The target is an HK97 gp10 family phage protein from Propionibacteriaceae, or possibly one domain of it: MPVAEELSERQKAALIRQQLSDANARGEAARAKVLIDEFLAAAKERGLQPRPLKARTLDGHTVKTDKTGWYLRTNHSVALDTEGNYYSLVVPGGWKERLRGVRLQPTLAPLVIGRGGRDGETGDLREFLAWTLDGTIPQD

The starting binder is a nanobody (VHH): QVQLVESGGGLVQAGGSLRLSCAASGFTFRMSRMYWYRQAPGKEREWVAAIRRNGGTIEYADSVKGRFTISRDNAKNTVYLQMNSLKPEDTAVYYCYVLHLPSYWGQGTQVTVSA

The predicted pose of the binder on its target:
């Protein structure tokens, strides 16, 4: 029958899985940083001007943010700022955010964008960065 | 890995026509803006034409407007350059190009227009 040692083993396994998941995400973000740095250099070289970023609340309103940069997807759901920080532009929000805007917090950049999304725009970060550089992803 | 393979070049008399093809693979072609460039002997590579996804906005260098037509077939992952009313100054190696990270060039195809 299970004893205190067995329950401790299950707790250890859960902690190990969390640690592996966290390490994997940091590894992806480090690889993504290489691509983002290449994008920043190319954007500067081509004169691709950043713009003030807007976000969308979960209930569908467009709100101002405190960040300037580039949208990476056609639906404007993710962006980079000018320092290469990665943001989700789908935010929780209420009437205060609609009036005052939101302060964005960066997240780790993944190597594949849109995984688990509803529709079609799943793909490699590298391709979305390239499409942002070539004007395929509208910035207005 | 991205590959771009041009074909259709050759020798043609002034006033003649050629159609170049660029077969593409290794990236999401239908979403990508495609370009033609050329490089004449002793000159720098210059832009000729561009076409956005799904045959959207099309742009030409002034020197080829009205004579060249860029098009694409997303089912075949191929971009085309129809070149009409060719002049000796159109003599060059023609390159297919995609702005990617990094960017990729094809091997080029020679177009020679004799007087």
């Amino acid at each position: 029958m299970p004893v205190a040692e067995e329950l401790s083993e299950r707790q250890k396994a859960a902690l190990i899985r969390q640690q592996l998941s966290d390490a994997n995400a940091r590894g992806e973000a480090a690889r993504a940083k290489v691509l983002i740095d290449e994008f920043l250099a190319a954007a500067k070289e081509r004169g691709l001007q950043p713009r003030p970023l807007k976000a969308r609340t979960l209930d569908g309103h467009t709100v101002k943010t405190d960040k300037t940069g580039w949208y990476l997807r056609t639906n404007h759901s993710v962006a980079l700022d000018t320092e290469g920080n990665y943001y989700s532009l789908v935010v929780p929000g209420g009437w205060k955010e609609r009036l005052r805007g939101v302060r964005l917090q960066p997240t780790l950049a993944p190597l594949v964008i849109g995984r688990g999304g509803r529709d079609g725009e799943t793909g490699d970060l590298r391709e979305f960065l390239a499409w942002t550089l070539d004007g395929t992803i509208p910035q207005d | 890995q991205v590959q771009l393979v041009e074909s259709g070049g050759g020798l043609v008399q002034a006033g003649g026509s050629l159609r170049l093809s660029c077969a593409a693979s290794g990236f999401t072609f239908r979403m990508s803006r495609m370009y033609w460039y050329r490089q004449a002997p002793g000159k720098e590579r210059e832009w000729v034409a561009a076409i956005r996804r799904n045959g959207g906005t099309i742009e030409y260098a002034d020197s080829v407007k009205g004579r060249f037509t860029i098009s694409r077939d997303n089912a075949k992952n191929t971009v085309y350059l129809q070149m009409n009313s060719l002049k000796p100054e159109d003599t060059a190696v023609y390159y297919c190009y995609v702005l990617h990270l990094p960017s990729y060039w094809g091997q080029g195809t020679q177009v020679t227009v004799s007087a």

Residues are numbered sequentially along each chain, without an antibody numbering scheme. The target's site is largely helical, with Glu38, Phe39 and Arg46 in one stretch and Arg126 through Asp134 in another, leading into a loop at Gly135 and Thr136. The binder's CDR1 meets target Glu127, Trp131 and Asp134, CDR2 reaches the loop, and CDR3 touches both helical stretches. Every structure and every verdict on binding here is computed, not measured.

Problem: Do L99V and L101I together improve predicted binding to the target?

Solution: Yes, and this becomes the working design. In CDR3, Val99 keeps Leu99's packing against target Leu133 and Asp134 but loses Arg46. Ile101 keeps Leu101's contacts with target Glu38, Phe39 and Leu129 and its backbone hydrogen bond to Arg126, and adds Leu133. Beta-branched side chains may fit this partly hydrophobic surface more snugly, though neither mutation can be credited alone.

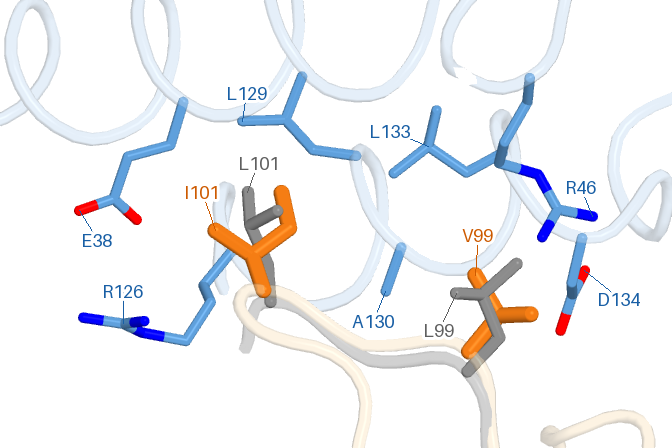
L99V and L101I near target Glu38, Arg46, Leu129 and Leu133, with old side chains gray, new ones orange and target residues blue. Each close-up shows one of several predicted models, with close polar atoms joined by dashes; the discussion ignores those that don't recur across predictions.

Problem: Would P102E be considered an affinity-maturing change?

Solution: No, predicted affinity erodes sharply. Pro102 in CDR3 only grazes target Arg126, yet the glutamate design has no reliable docked position. Proline's ring restricts the backbone, so it may hold the neighboring Ile101 in place.

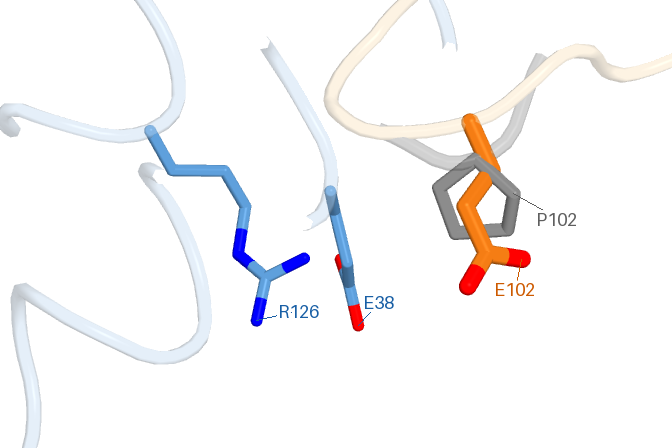
P102E overlaid on the earlier pose, beside target Glu38 and Arg126.

Problem: Does M31T disrupt the binder's association with the target?

Solution: Yes, severe disruption is predicted. Met31 in CDR1 lies against target Trp131, and with threonine no convincing complex emerges. A short, polar side chain probably cannot cover the indole ring as methionine does.

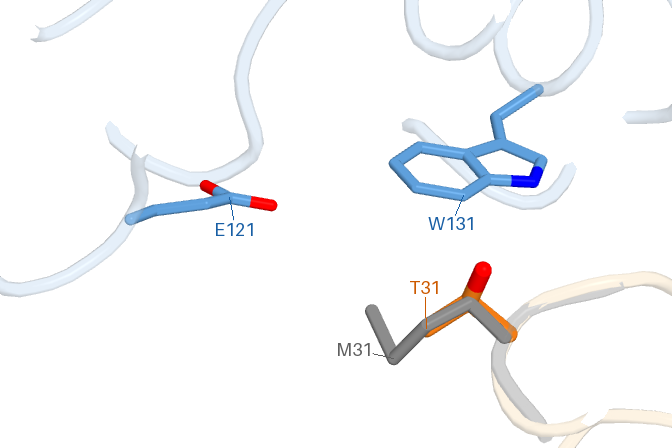
M31T overlaid on the earlier pose, near target Glu121 and Trp131.

Problem: Does P102Y make the binder–target association less stable?

Solution: Yes, the modelled association becomes far less stable. Tyrosine replaces proline's light touch on target Arg126, and the binder's placement becomes uncertain. Two very different replacements now fare alike, which suggests that proline itself matters.

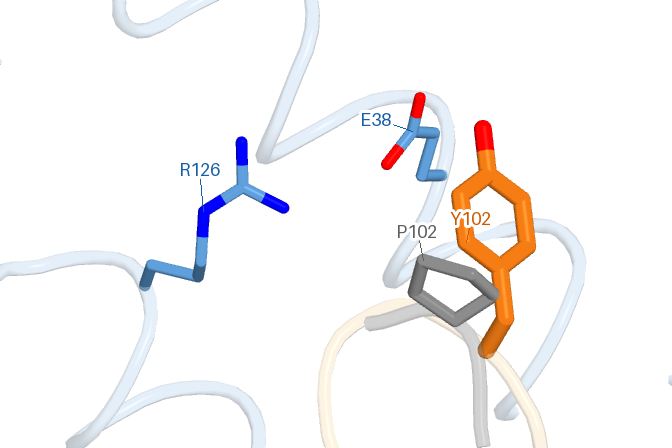
P102Y overlaid on the earlier pose, beside target Glu38 and Arg126.

Problem: Evaluate the effect of V99R on the binder's affinity for the target.

Solution: Predicted affinity decreases greatly. Val99 sits against target Leu133 and Asp134, while the arginine design yields no trustworthy pose. Although arginine could pair with an aspartate, here it may be too long, and target Arg46 nearby could repel it.

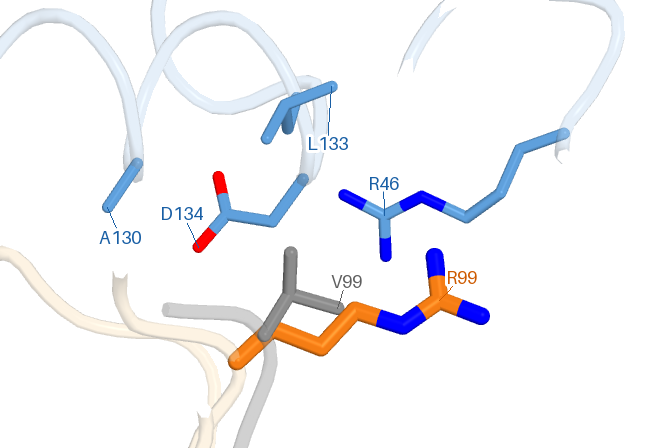
V99R among target Arg46, Ala130, Leu133 and Asp134.

Problem: Does T28H improve binding to the target?

Solution: No, it makes predicted binding worse. In CDR1, Thr28 hydrogen-bonds to target Glu127 through both backbone and side chain, and packs against Trp131. His28 keeps the backbone bond and touches both residues, but loses the side-chain bond. Binder His100 gains a hydrogen bond and packing with Glu127, apparently too little to replace threonine's hydroxyl.

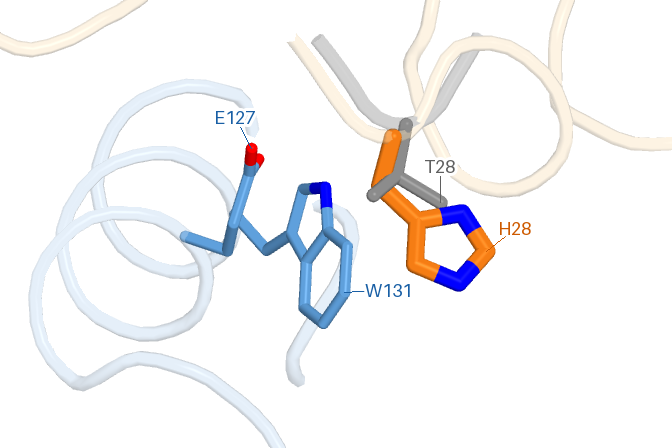
T28H next to target Glu127 and Trp131.

Problem: Would R33Y with I101F be considered an affinity-maturing change?

Solution: No, computed affinity falls steeply. Arg33 in CDR1 hydrogen-bonds to target Asp134, and Ile101 nestles against Phe39, Leu129 and Leu133. With both aromatics, no dependable pose is found. Lost positive charge at 33, crowding at 101, or both could be responsible.

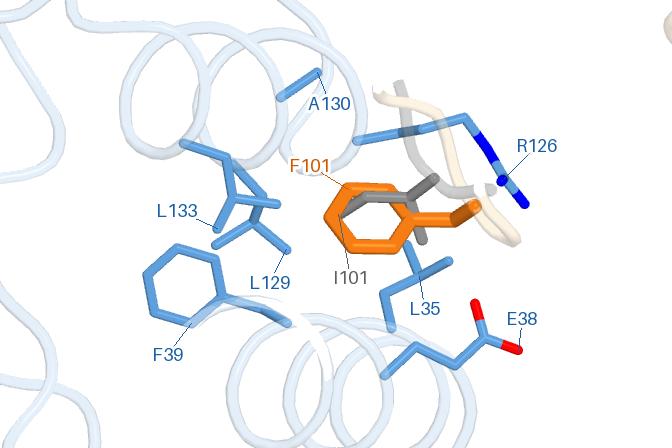
I101F among target Leu35, Glu38, Phe39, Leu129 and Leu133.

Problem: Does Y97D disrupt the binder's association with the target?

Solution: Yes, the predicted association is badly disrupted. Tyr97, at the base of CDR3, only brushes target Arg46, and the aspartate design cannot be placed with confidence. So faint a contact does not explain the loss; the ring may instead support the binder's own loop.

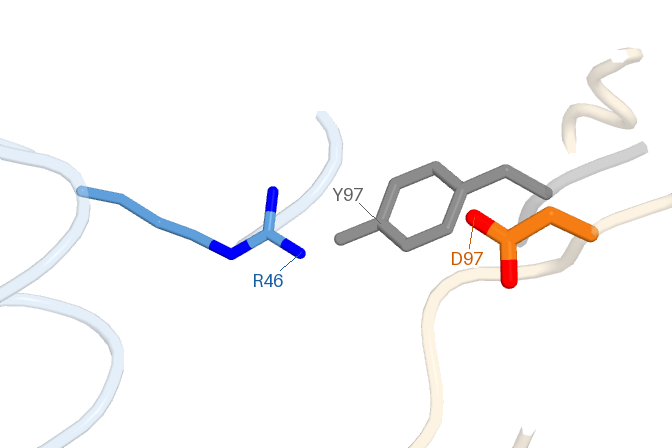
Y97D near target Arg46.

Problem: Does M31L make the binder–target association less stable?

Solution: No, predicted stability is about the same, and Met31 stays. Leu31 still packs on target Trp131 and adds a backbone hydrogen bond to it. Meanwhile, binder Thr28 loses its Trp131 contact and binder Arg33 its backbone bond to target Asp134. Set beside M31T, this suggests the position needs a sizable hydrophobic side chain.

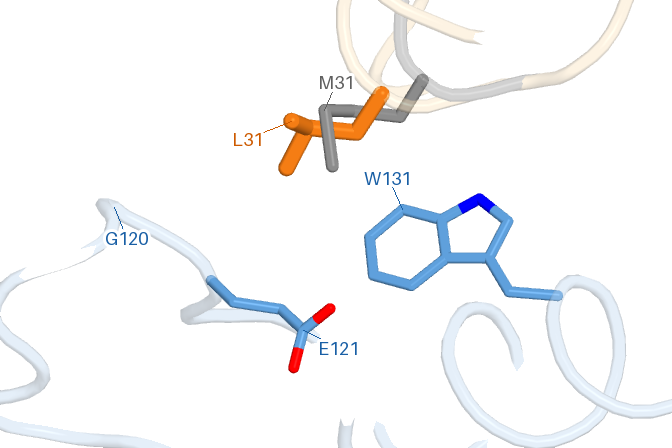
M31L near target Gly120, Glu121 and Trp131.

Problem: Evaluate the effect of R52Q with V99Q on affinity for the target.

Solution: Expected affinity decreases greatly. Arg52 in CDR2 hydrogen-bonds to the backbone of target Gly135, and Val99 packs on Leu133 and Asp134. The double mutant has no credible pose. Glutamine may be too short at 52 or too polar at 99, but the effects cannot be separated.

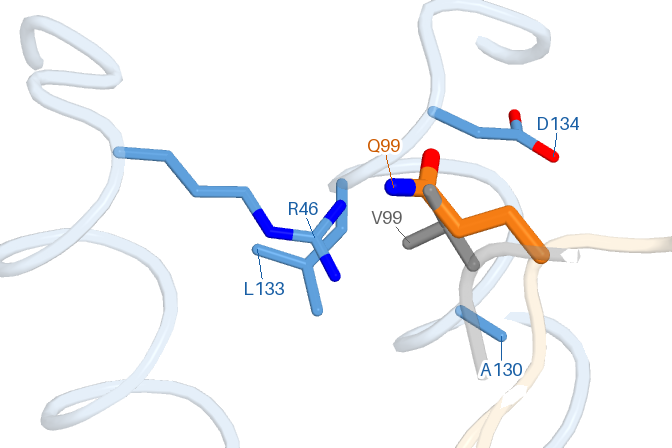
V99Q among target Arg46, Ala130, Leu133 and Asp134.

Problem: Do R52Q and I101Y together improve binding to the target?

Solution: No, predicted binding is far worse. The pair removes the arginine that reaches target Gly135 and puts a large ring where isoleucine meets Phe39 and Leu133, leaving the docking unresolved. R52Q again has a companion, so its own cost remains unknown.

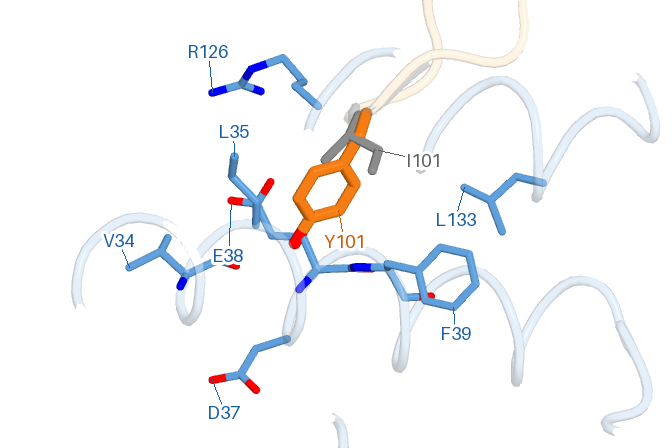
I101Y overlaid on the earlier pose, near target Leu35, Glu38, Phe39 and Leu133.

Problem: Would R53K be considered an affinity-maturing change?

Solution: Yes, it matures predicted affinity, and Lys53 joins the working design. Both arginine and lysine pack against target Thr136 from CDR2, so the contacts do not explain the gain. The slimmer lysine may simply sit more easily beside the target's loop.

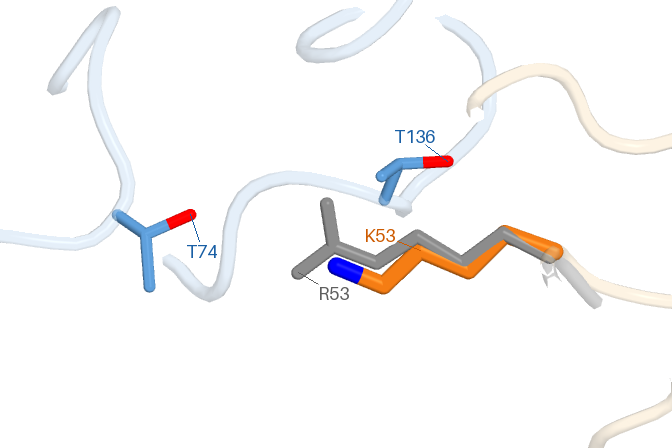
R53K near target Thr74 and Thr136.

Problem: Does R33K disrupt the binder's association with the target?

Solution: No, association is predicted to be promoted, and Lys33 is carried forward. Like the arginine, it packs on target Asp134 and bonds to it through its own backbone. Binder Arg52 also gains a hydrogen bond to the Asp134 backbone. Lysine may leave Arg52 more room while keeping a positive charge near the aspartate.

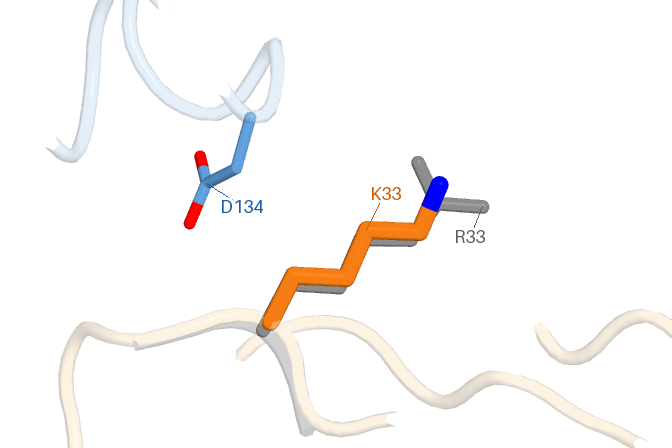
R33K beside target Asp134.

Problem: With both lysines present, does P102E make the association less stable?

Solution: Yes, modelled stability drops sharply. Pro102 now lightly contacts target Glu38 as well as Arg126, and glutamate again leaves no reliable pose. Repulsion from Glu38 could contribute, but loss of proline's rigidity would account for the tyrosine result too.

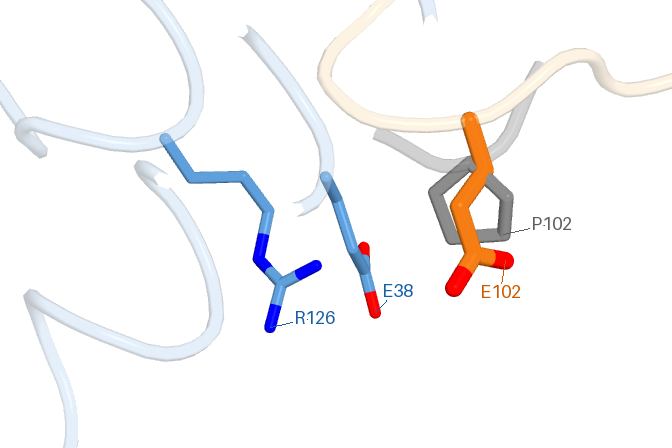
P102E overlaid on the earlier pose, with target Glu38 and Arg126.

Problem: Evaluate the effect of S103D on affinity for the target.

Solution: There is no discernible effect on predicted affinity, so Ser103 stays. This CDR3 serine has no consistent target contact. Asp103 forms a salt bridge with target Arg46, and binder Tyr97 gains a hydrogen bond to the same arginine. At the interface's edge, these bonds may only repay the cost of shedding water.

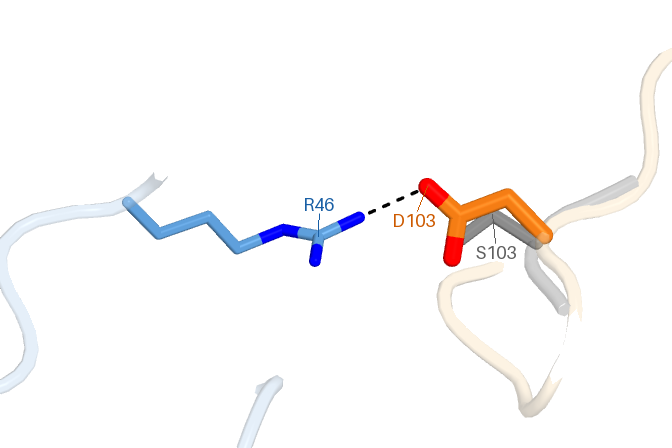
S103D near target Arg46.

Problem: Does I101Y on its own improve binding to the target?

Solution: No, it makes predicted binding much worse. Ile101 fits among target Glu38, Phe39, Leu129 and Leu133, whereas the tyrosine design gives no convincing complex. This mutation is thus costly without R52Q. The pocket probably suits an aliphatic side chain better than a bulky ring, consistent with the design carrying I101F.

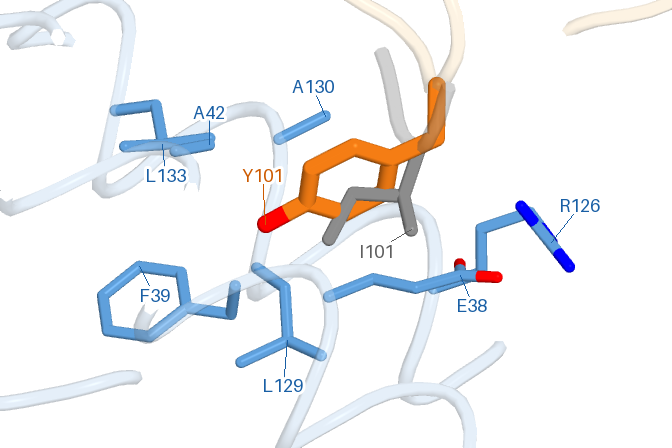
I101Y among target Glu38, Phe39, Ala42, Leu129 and Leu133.

Problem: Would V99G be considered an affinity-maturing change?

Solution: No, predicted affinity erodes greatly. In the working design, Val99 packs against target Arg46, Leu133 and Asp134, while Gly99 only skims Arg46 and Ala130. Binder Ile101 gains contact with target Ala130, evidently without compensating. Glycine likely leaves a gap and loosens CDR3.

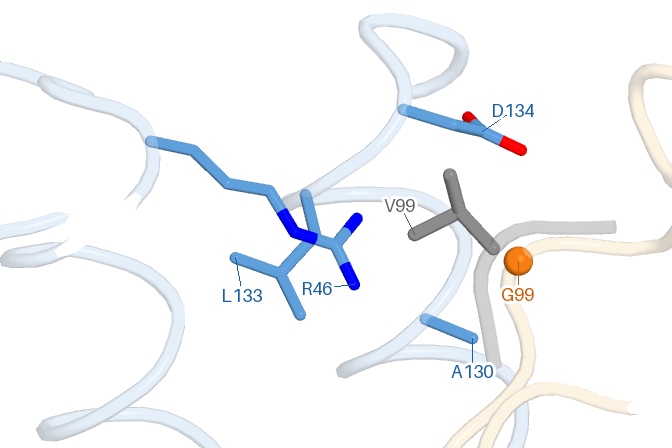
V99G among target Arg46, Ala130, Leu133 and Asp134.

The best design overall carries R33K, R53K, L99V and L101I. It is predicted to bind far better than the start, with a confidently modelled interface: QVQLVESGGGLVQAGGSLRLSCAASGFTFRMSKMYWYRQAPGKEREWVAAIRKNGGTIEYADSVKGRFTISRDNAKNTVYLQMNSLKPEDTAVYYCYVVHIPSYWGQGTQVTVSA

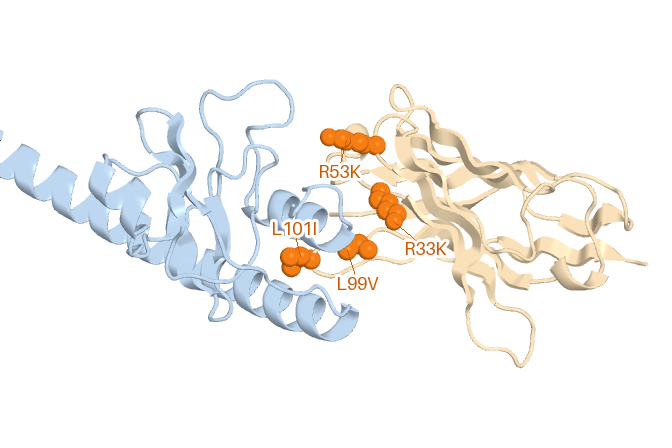
The final complex, with the target pale blue, the binder pale orange and the side chains that differ from the start as orange spheres.

For this target, the predictions favor compact aliphatic side chains in CDR3: Val99 against target Leu133, and Ile101 among Phe39, Leu129 and Leu133. Between them, binder His100 rests on target Arg126 and Ala130, though no replacement is tested. In CDR1, they favor Thr28 for hydrogen bonding to target Glu127, and methionine or leucine at 31 against Trp131, to which binder Ser32 also bonds. Lysine is preferred to arginine at 33 and 53, facing target Asp134 and Thr136, with binder Arg52 retained to reach the Asp134 and Gly135 backbone.

The predictions argue against arginine or glycine at binder position 99, tyrosine and possibly other aromatics at 101, threonine at 31 and histidine at 28. They also favor keeping binder Pro102 and Tyr97, however light their target contacts, and show no benefit from adding a salt bridge between position 103 and target Arg46.